Review of a minibinder against an Erwiniaceae lytic transglycosylase

The target is a lytic transglycosylase from Erwiniaceae: MTSMKLCALALCFSSFAQADCFNVAGKAFGLSPILLKAIAIKESKLNPTAINQANRNRTEDVCMMQINSVHFSRLSQLGVTRKRLLSEPCVCVSTGAWVLHGLFRQYGRSWDTVGMYNTGPSPARQKLRLRYAREVERIYRVLQQEESDQQQTLVASR

The starting design is a 66-residue minibinder: MSEAEREAIEALAKRFREELEENDSSEEEGMALARKYAKTPNELAALMAAVLEAPLIGVLKRLRAQ

The predicted pose of the binder on its target:
Amino acid sequence: MTSMKLCALALCFSSFAQADCFNVAGKAFGLSPILLKAIAIKESKLNPTAINQANRNRTEDVCMMQINSVHFSRLSQLGVTRKRLLSEPCVCVSTGAWVLHGLFRQYGRSWDTVGMYNTGPSPARQKLRLRYAREVERIYRVLQQEESDQQQTLVASR
Amino acid sequence: MSEAEREAIEALAKRFREELEENDSSEEEGMALARKYAKTPNELAALMAAVLEAPLIGVLKRLRAQ
């Protein structure tokens, strides 16, 4: 009884902390938590330990936000190691927010710029960039509708 | 850029980022301070990068404090 309750609380705490990461990162960078979650769904289906090592340029992508290893040297200087990215979901989400915020600052707030999260700004990858952006936008719209439906339900139940 | 210059700029950016966090500077305030403090284009680029990095460091510290 007591052991099981403590385990349940620990699991709930971990799950709550992961879900809260989008709000924390969104507040810190002035980004929509729904947008960050849409990227996480597209990149890894919300898997905090996702690793992709199949990139042709010999980089890897790690964690829920699929942070590319091109960033690892700079991130390590800031205290964000590969290990922390994979073991601390809020570190992963906040790092992804930092990447996206930098892109928005440089290229403007648009769905094309969201596509640059996946492909960078290269004109040669424009078709891939647009496809990625449309997929993230589709997920974003679904999540946005779900939030609106939940708010309407809460208001109606009052 | 020489190795000594690179190391000096990195130390400047680290101190600057810590100042931004300690004072809870907004991004616009940080960019204004970067332009005020930077004496070279390389310094300006590094200080502007530090402005964009400060919120990440702030989140990391708050997560550790919890």
């Amino acid at each position: 009884m007591t052991s099981m309750k403590l385990c349940a609380l620990a699991l709930c705490f971990s799950s709550f902390a992961q879900a809260d990461c989008f709000n924390v990162a969104g507040k810190a960078f002035g980004l929509s938590p729904i947008l960050l979650k849409a990227i996480a769904i597209k990149e890894s289906k919300l898997n905090p330990t996702a690793i992709n090592q199949a990139n042709r340029n010999r980089t890897e992508d790690v964690c829920m936000m699929q942070i590319n290893s091109v960033h690892f040297s700079r991130l390590s200087q800031l205290g964000v190691t590969r290990k922390r990215l994979l073991s601390e979901p809020c570190v992963c989400v906040s790092t992804g927010a930092w990447v996206l915020h930098g892109l928005f600052r440089q290229y403007g707030r648009s769905w094309d710029t969201v596509g640059m999260y996946n492909t960078g700004p290269s004109p040669a990858r424009q078709k891939l960039r647009l496809r990625y952006a449309r997929e993230v936008e589709r997920i974003y719209r679904v999540l946005q509708q779900e939030e609106s439906d939940q708010q309407q339900t809460l208001v109606a139940s009052r | 850029m020489s190795e000594a210059e690179r190391e000096a700029i990195e130390a400047l950016a680290k101190r600057f980022r810590e100042e931004l966090e300690e004072n809870d500077s907004s991004e616009e305030e940080g960019m204004a301070l970067a332009r005020k403090y930077a004496k070279t284009p390389n310094e300006l680029a590094a200080l502007m990068a530090a402005v964009l990095e400060a919120p990440l460091i702030g989140v990391l510290k708050r997560l550790r404090a919890q």

Every structure and outcome described here is a computed prediction, not a measurement.

Trial 1 changes the binder from M to E at position 31, P to Q at position 55 and L to V at position 56. Under this variant, interaction with the target is predicted to be strongly disfavoured. In the starting design, M31 on the binder's second helix lies against target R105. On its third helix, P55 meets target A28 and F29, and L56 meets target S94 and W98. The variant cannot be placed reliably, and no single mutation can be blamed. The starting sequence remains the working design.

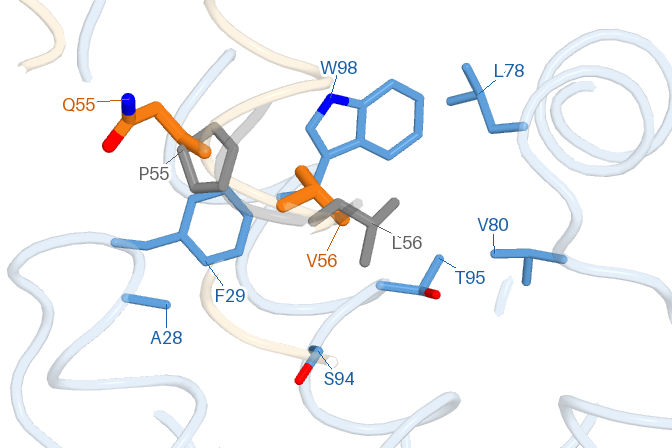
L to V at position 56 and P to Q at position 55, overlaid on the earlier pose near target F29 and W98, with old side chains gray, new ones orange and target residues blue. Here and below, any dashes link polar atoms that lie close in one sampled model; the description keeps to bonds found in a majority of the models.

Trial 2 makes one mutation, L to K at position 56. In its presence, predicted binding appears greatly diminished. Again the binder has no dependable placement. A likely reason is that lysine brings a charge to where leucine supplies a nonpolar surface against target S94 and W98.

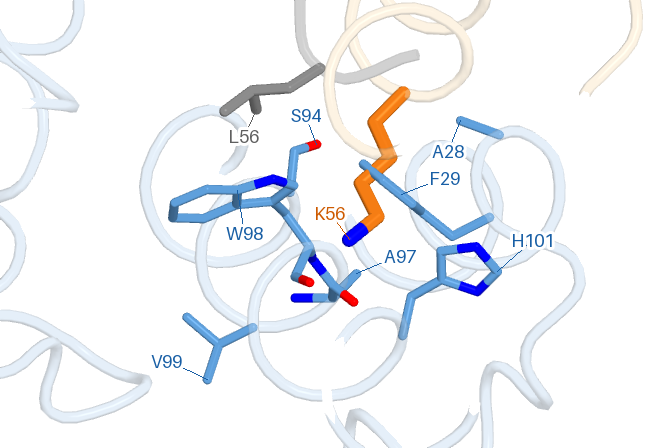
L to K at position 56, overlaid on the earlier pose beside target S94 and W98.

Trial 3 examines M to E at position 31, L to M at position 63 and R to Y at position 64, and the predicted result is a loss relative to the working design. Binder E31 forms a salt bridge with target R105, and M63 reaches target V24 as well as C90. However, Y64 offers target E88 a hydrogen bond in place of a salt bridge, while binder P55 and L60 lose target A28 and V80, respectively. These losses may outweigh the new contacts.

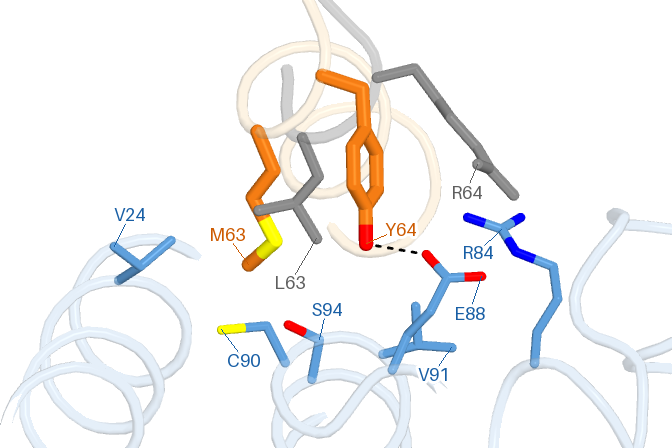
R to Y at position 64 and L to M at position 63, with target V24, E88 and C90.

Trial 4 is E to S at position 53, on the third helix, and under it interaction is expected to be disfavoured. Binder E53 pairs with target R74 and rests against L78 and W98. Serine keeps the L78 contact and hydrogen-bonds to W98, but it is short and neutral, so the missing salt bridge plausibly accounts for the loss.

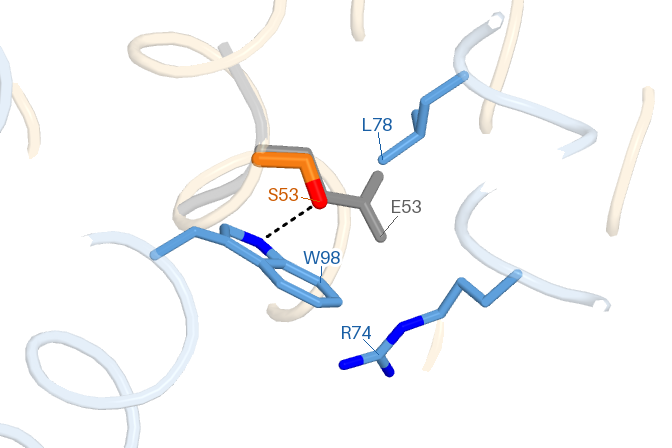
E to S at position 53, with target R74, L78 and W98.

Trial 5 introduces L to W at position 56, and modelled binding appears sharply diminished. No trustworthy arrangement of the complex emerges. Tryptophan is largely nonpolar, which suggests that the space beside target S94 and W98 selects for size and shape as well as hydrophobicity.

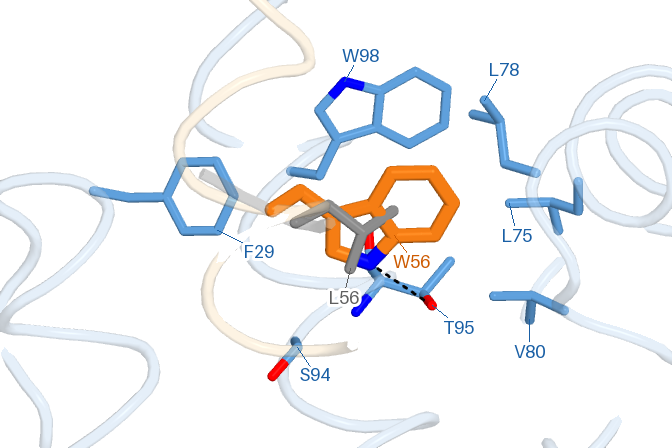
L to W at position 56, with target F29, S94 and W98.

Trial 6 tests E to K at position 27, on the second helix, and the computed result is a large loss. Binder E27 hydrogen-bonds to target H101 and forms a salt bridge with R105. Lysine only leans on H101, and its positive charge cannot pair with arginine, which probably explains much of the cost. Binder R64 also loses its bridge to target E88.

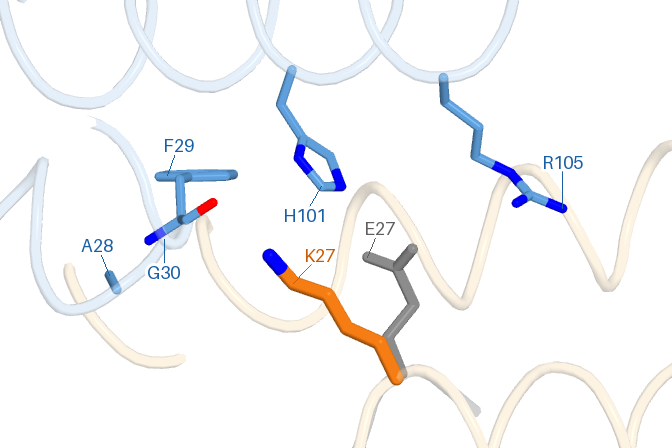
E to K at position 27, with target H101 and R105.

Trial 7 combines L to F at position 52, E to D at position 53 and R to K at position 64. Interaction is predicted to be disfavoured. Binder F52 settles against target R105, which leucine only grazes, and D53 keeps the bridge to target R74 while hydrogen-bonding to W98. K64 fails to hold target E88, however, and binder M31 and P55 lose target R105 and A28, respectively. Conserving every charge does not conserve every contact.

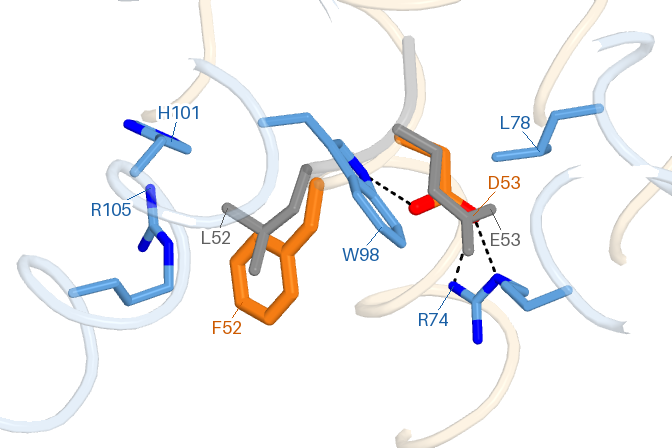
E to D at position 53 and L to F at position 52, with target R74, W98 and R105.

Trial 8 makes E to Y at position 53, and in its presence predicted binding appears much diminished. Tyrosine touches target R74, L78 and W98 but forms no salt bridge, and binder P55 and V59 part from target A28 and V24, respectively. As with serine, the lost charge probably matters, and the bulky ring may also shift the helix.

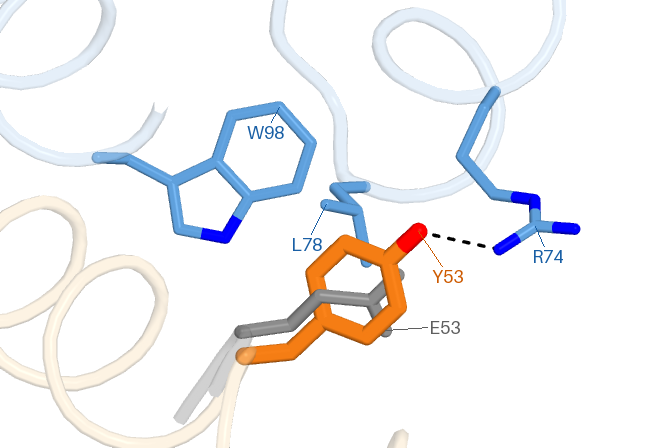
E to Y at position 53, with target R74, L78 and W98.

Trial 9 examines R to F at position 64, near the end of the third helix, and the result is a predicted loss. Arginine bridges to target E88 despite lying near the positive target R84. Phenylalanine removes both the attraction and the possible repulsion, and finds no lasting contact, perhaps leaving a nonpolar ring exposed.

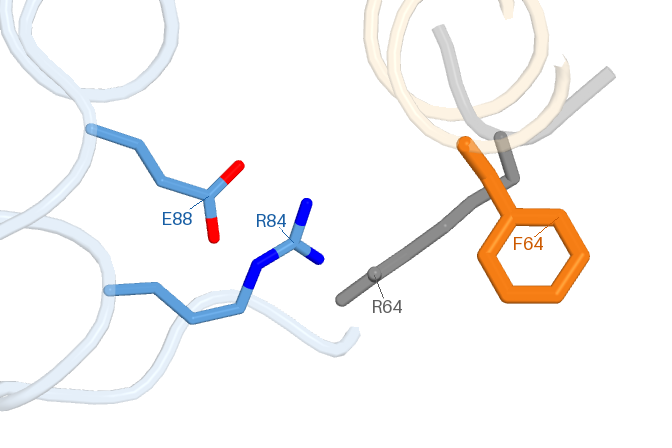
R to F at position 64, with target R84 and E88.

Trial 10 brings together R to K at position 17, L to A at position 56 and L to V at position 63. Interaction is expected to be heavily disfavoured. Binder R17, on the first helix, sits near target R74, and binder L63 touches target C90. The variant's placement is too uncertain to assign new contacts. Shortening both leucines would remove nonpolar surface, and the earlier single mutations make position 56 a suspect.

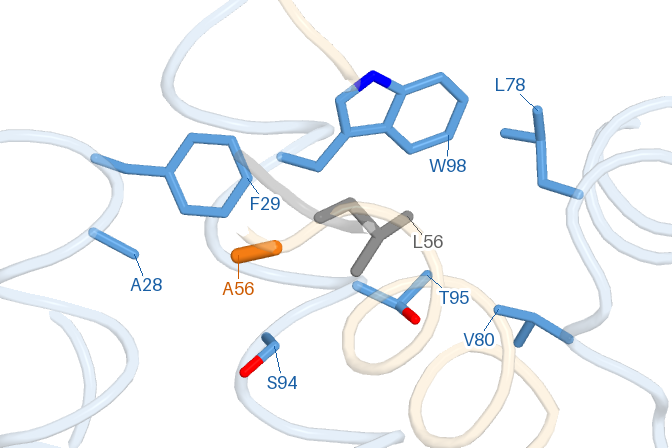
L to A at position 56, overlaid on the earlier pose near target S94 and W98.

Trial 11 introduces M to E at position 48, on the third helix, and predicted binding appears enhanced. Neither side chain holds a steady contact with the target, and binder R64 loses its bridge to target E88, so the contacts do not explain the gain. This variant becomes the working design, carrying E48 forward.

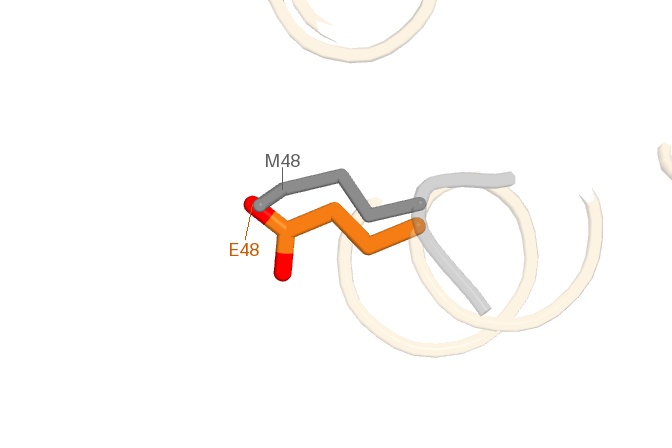
M to E at position 48, with no target residue near enough to be drawn.

Trial 12 tests R to Q at position 17, P to Y at position 55 and L to V at position 56, and the computed result is a large loss relative to the new working design. The variant has no reliable position on the target. As in trial 1, the neighbouring residues that cover target A28, F29, S94 and W98 change together. Valine's shorter reach may contribute, though it is not tested alone.

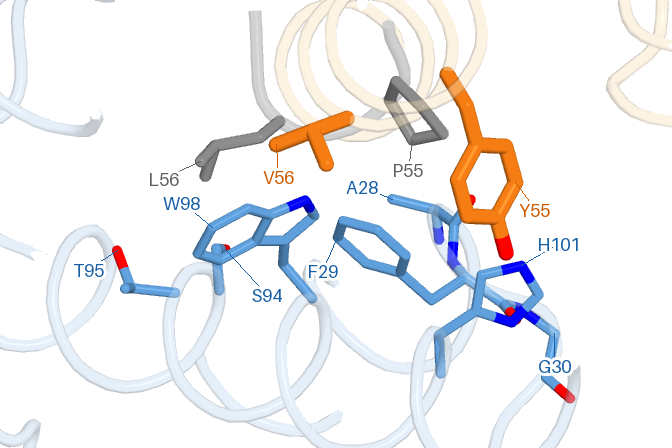
L to V at position 56 and P to Y at position 55, overlaid on the earlier pose near target A28, F29 and W98.

Trial 13 is L to Y at position 60, under which interaction is predicted to be essentially unaffected. Leucine, on the third helix, contacts target V80 and V91, whereas tyrosine lies against target L75, L78 and V80 and hydrogen-bonds to T95. Elsewhere, binder E28 gains a bridge to target R105 and the L52 backbone bonds to target W98. Against that, binder R35 approaches the like charge of target R105, E53 loses target L78, and L56 loses target S94. These changes seem to cancel, and the working design keeps leucine.

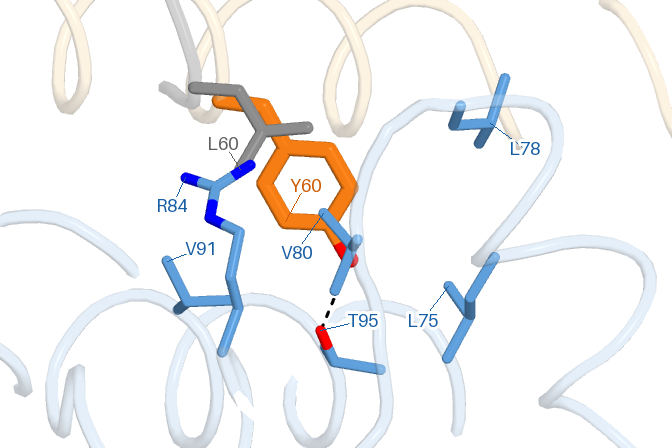
L to Y at position 60, with target L75, L78, V80, V91 and T95.

Trial 14 makes R to D at position 17, and modelled binding appears diminished. An acid might seem a better neighbour for target R74 than arginine is, but the short aspartate makes no stable contact with the target. Binder I57 gains contact with target L78, and the contacts leave the loss unexplained.

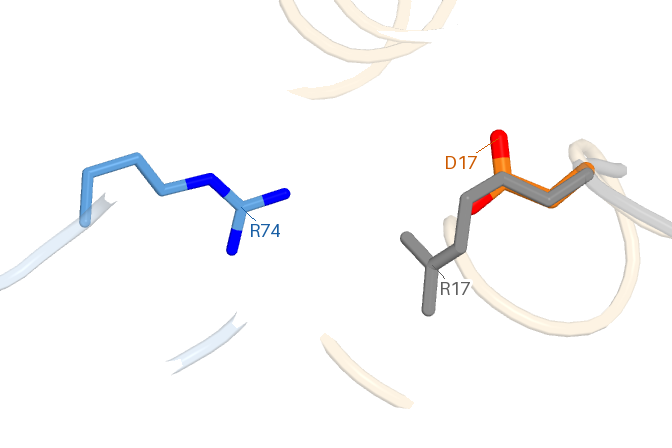
R to D at position 17, with target R74.

Trial 15 examines P to M at position 55, L to A at position 56 and I to R at position 57, and the predicted result is a large loss. The binder leaves the patch around target F29, L78 and W98 for another surface. There M55 meets target I41, K45 and I139, A56 touches target V142, and R57 pairs with target E146. The move may reflect a spoiled fit at the original site.

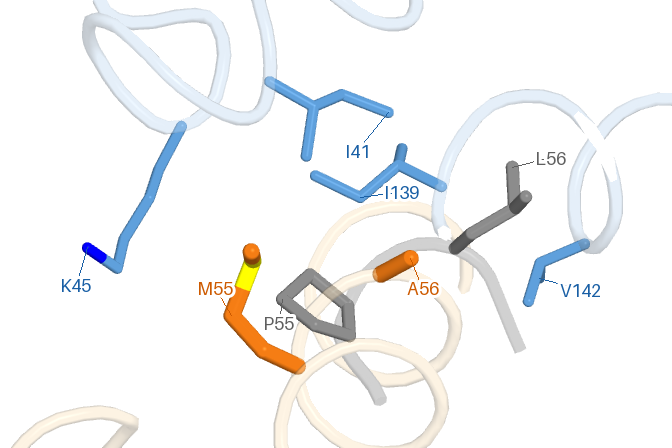
L to A at position 56 and P to M at position 55, with the old binder overlaid on the new pose near target I41, K45, I139 and V142.

Trial 16 combines M to K at position 31, L to I at position 63 and R to F at position 64. Interaction is expected to be strongly disfavoured. Binder K31 puts a positive charge beside target R105, where methionine makes a neutral contact. I63 keeps target C90 and F64 rests on target R84, while L60 loses target V80. Repulsion at position 31 is a plausible contributor, and a new bridge from binder E10 to target R74 apparently does not compensate.

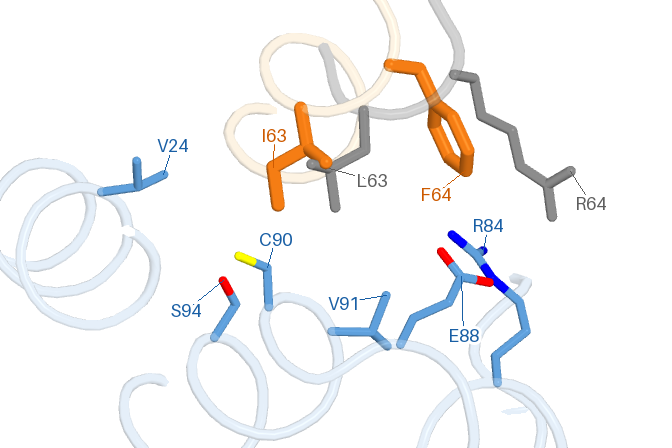
L to I at position 63 and R to F at position 64, with target R84, E88 and C90.

Trial 17 introduces Y to R at position 37, P to M at position 55 and V to L at position 59. In their presence, predicted binding appears enhanced. Where binder V59 touches target V24 and S94, the longer L59 spans target A25, A28, F29 and S94. M55 stays on target F29, and position 37 has no steady target contact before or after. The binder's L52 backbone gains a hydrogen bond to target W98 and R17 reaches target L78, although E53 loses target W98 and L60 loses target V80. Fuller nonpolar coverage and a more regular helix without proline could both help, but no mutation is isolated. All three enter the working design.

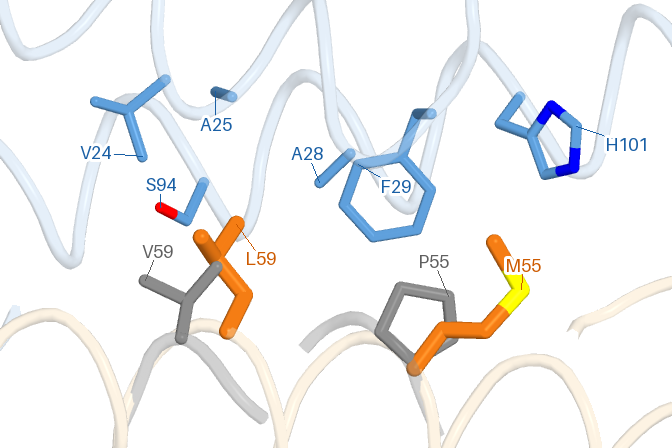
V to L at position 59 and P to M at position 55, with target V24, A25, A28, F29 and S94.

Trial 18 tests M to E at position 55, and the computed result is a large loss. Glutamate gives up target F29 and hydrogen-bonds to H101. Binder E27 loses its hold on both target H101 and R105, while binder E48 pairs with R105 and L52 lies against target W98 and G102. The new acid seems to sacrifice a nonpolar contact and displace a useful polar one.

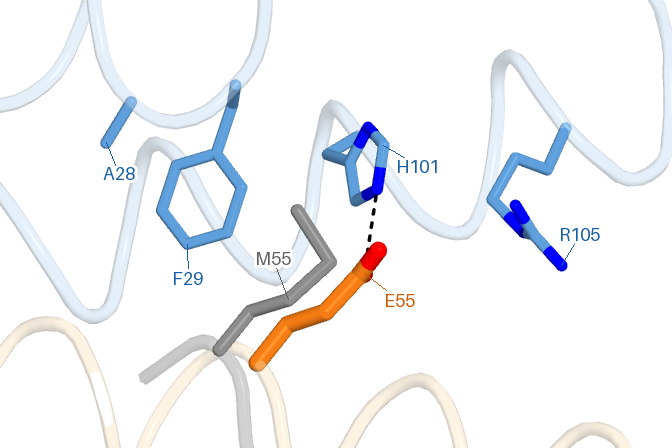
M to E at position 55, with target F29, H101 and R105.

The best design overall comes from trial 17 and is predicted to be far better than the start. It carries Y to R at position 37, M to E at position 48, P to M at position 55 and V to L at position 59.

Its sequence is: MSEAEREAIEALAKRFREELEENDSSEEEGMALARKRAKTPNELAALEAAVLEAMLIGLLKRLRAQ

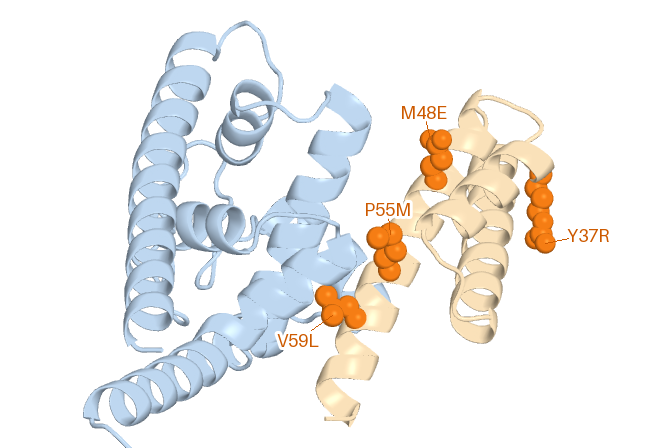
The whole final complex, with the target pale blue, the binder pale orange and side chains that differ from the start as orange spheres.

The predictions favour a binder that lays a nonpolar helix face across the target. In the confidently modelled final interface, binder L56 sits against target S94 and W98, and every variant replacing it, with K or W alone or with V or A alongside other mutations, fares far worse. Methionine at 55 and leucine at 59 suit the patch around target F29, though their support comes jointly with R37. Binder I57, L60 and L63 extend the face over target L78, V91, V24 and C90, and position 60 also tolerates tyrosine.

Around that face, the predictions favour glutamate at binder position 27 for target H101 and R105, and at position 53 for target R74. Glutamate at 48 helps for reasons the contacts do not show. Arginine remains preferred at 17 and 64 among the residues tried, despite nearby positive charges on the target. The changes to avoid are replacing L56, reversing the charge at 27, removing it at 53, placing an acid at 55 and, less certainly, placing lysine at 31 beside target R105.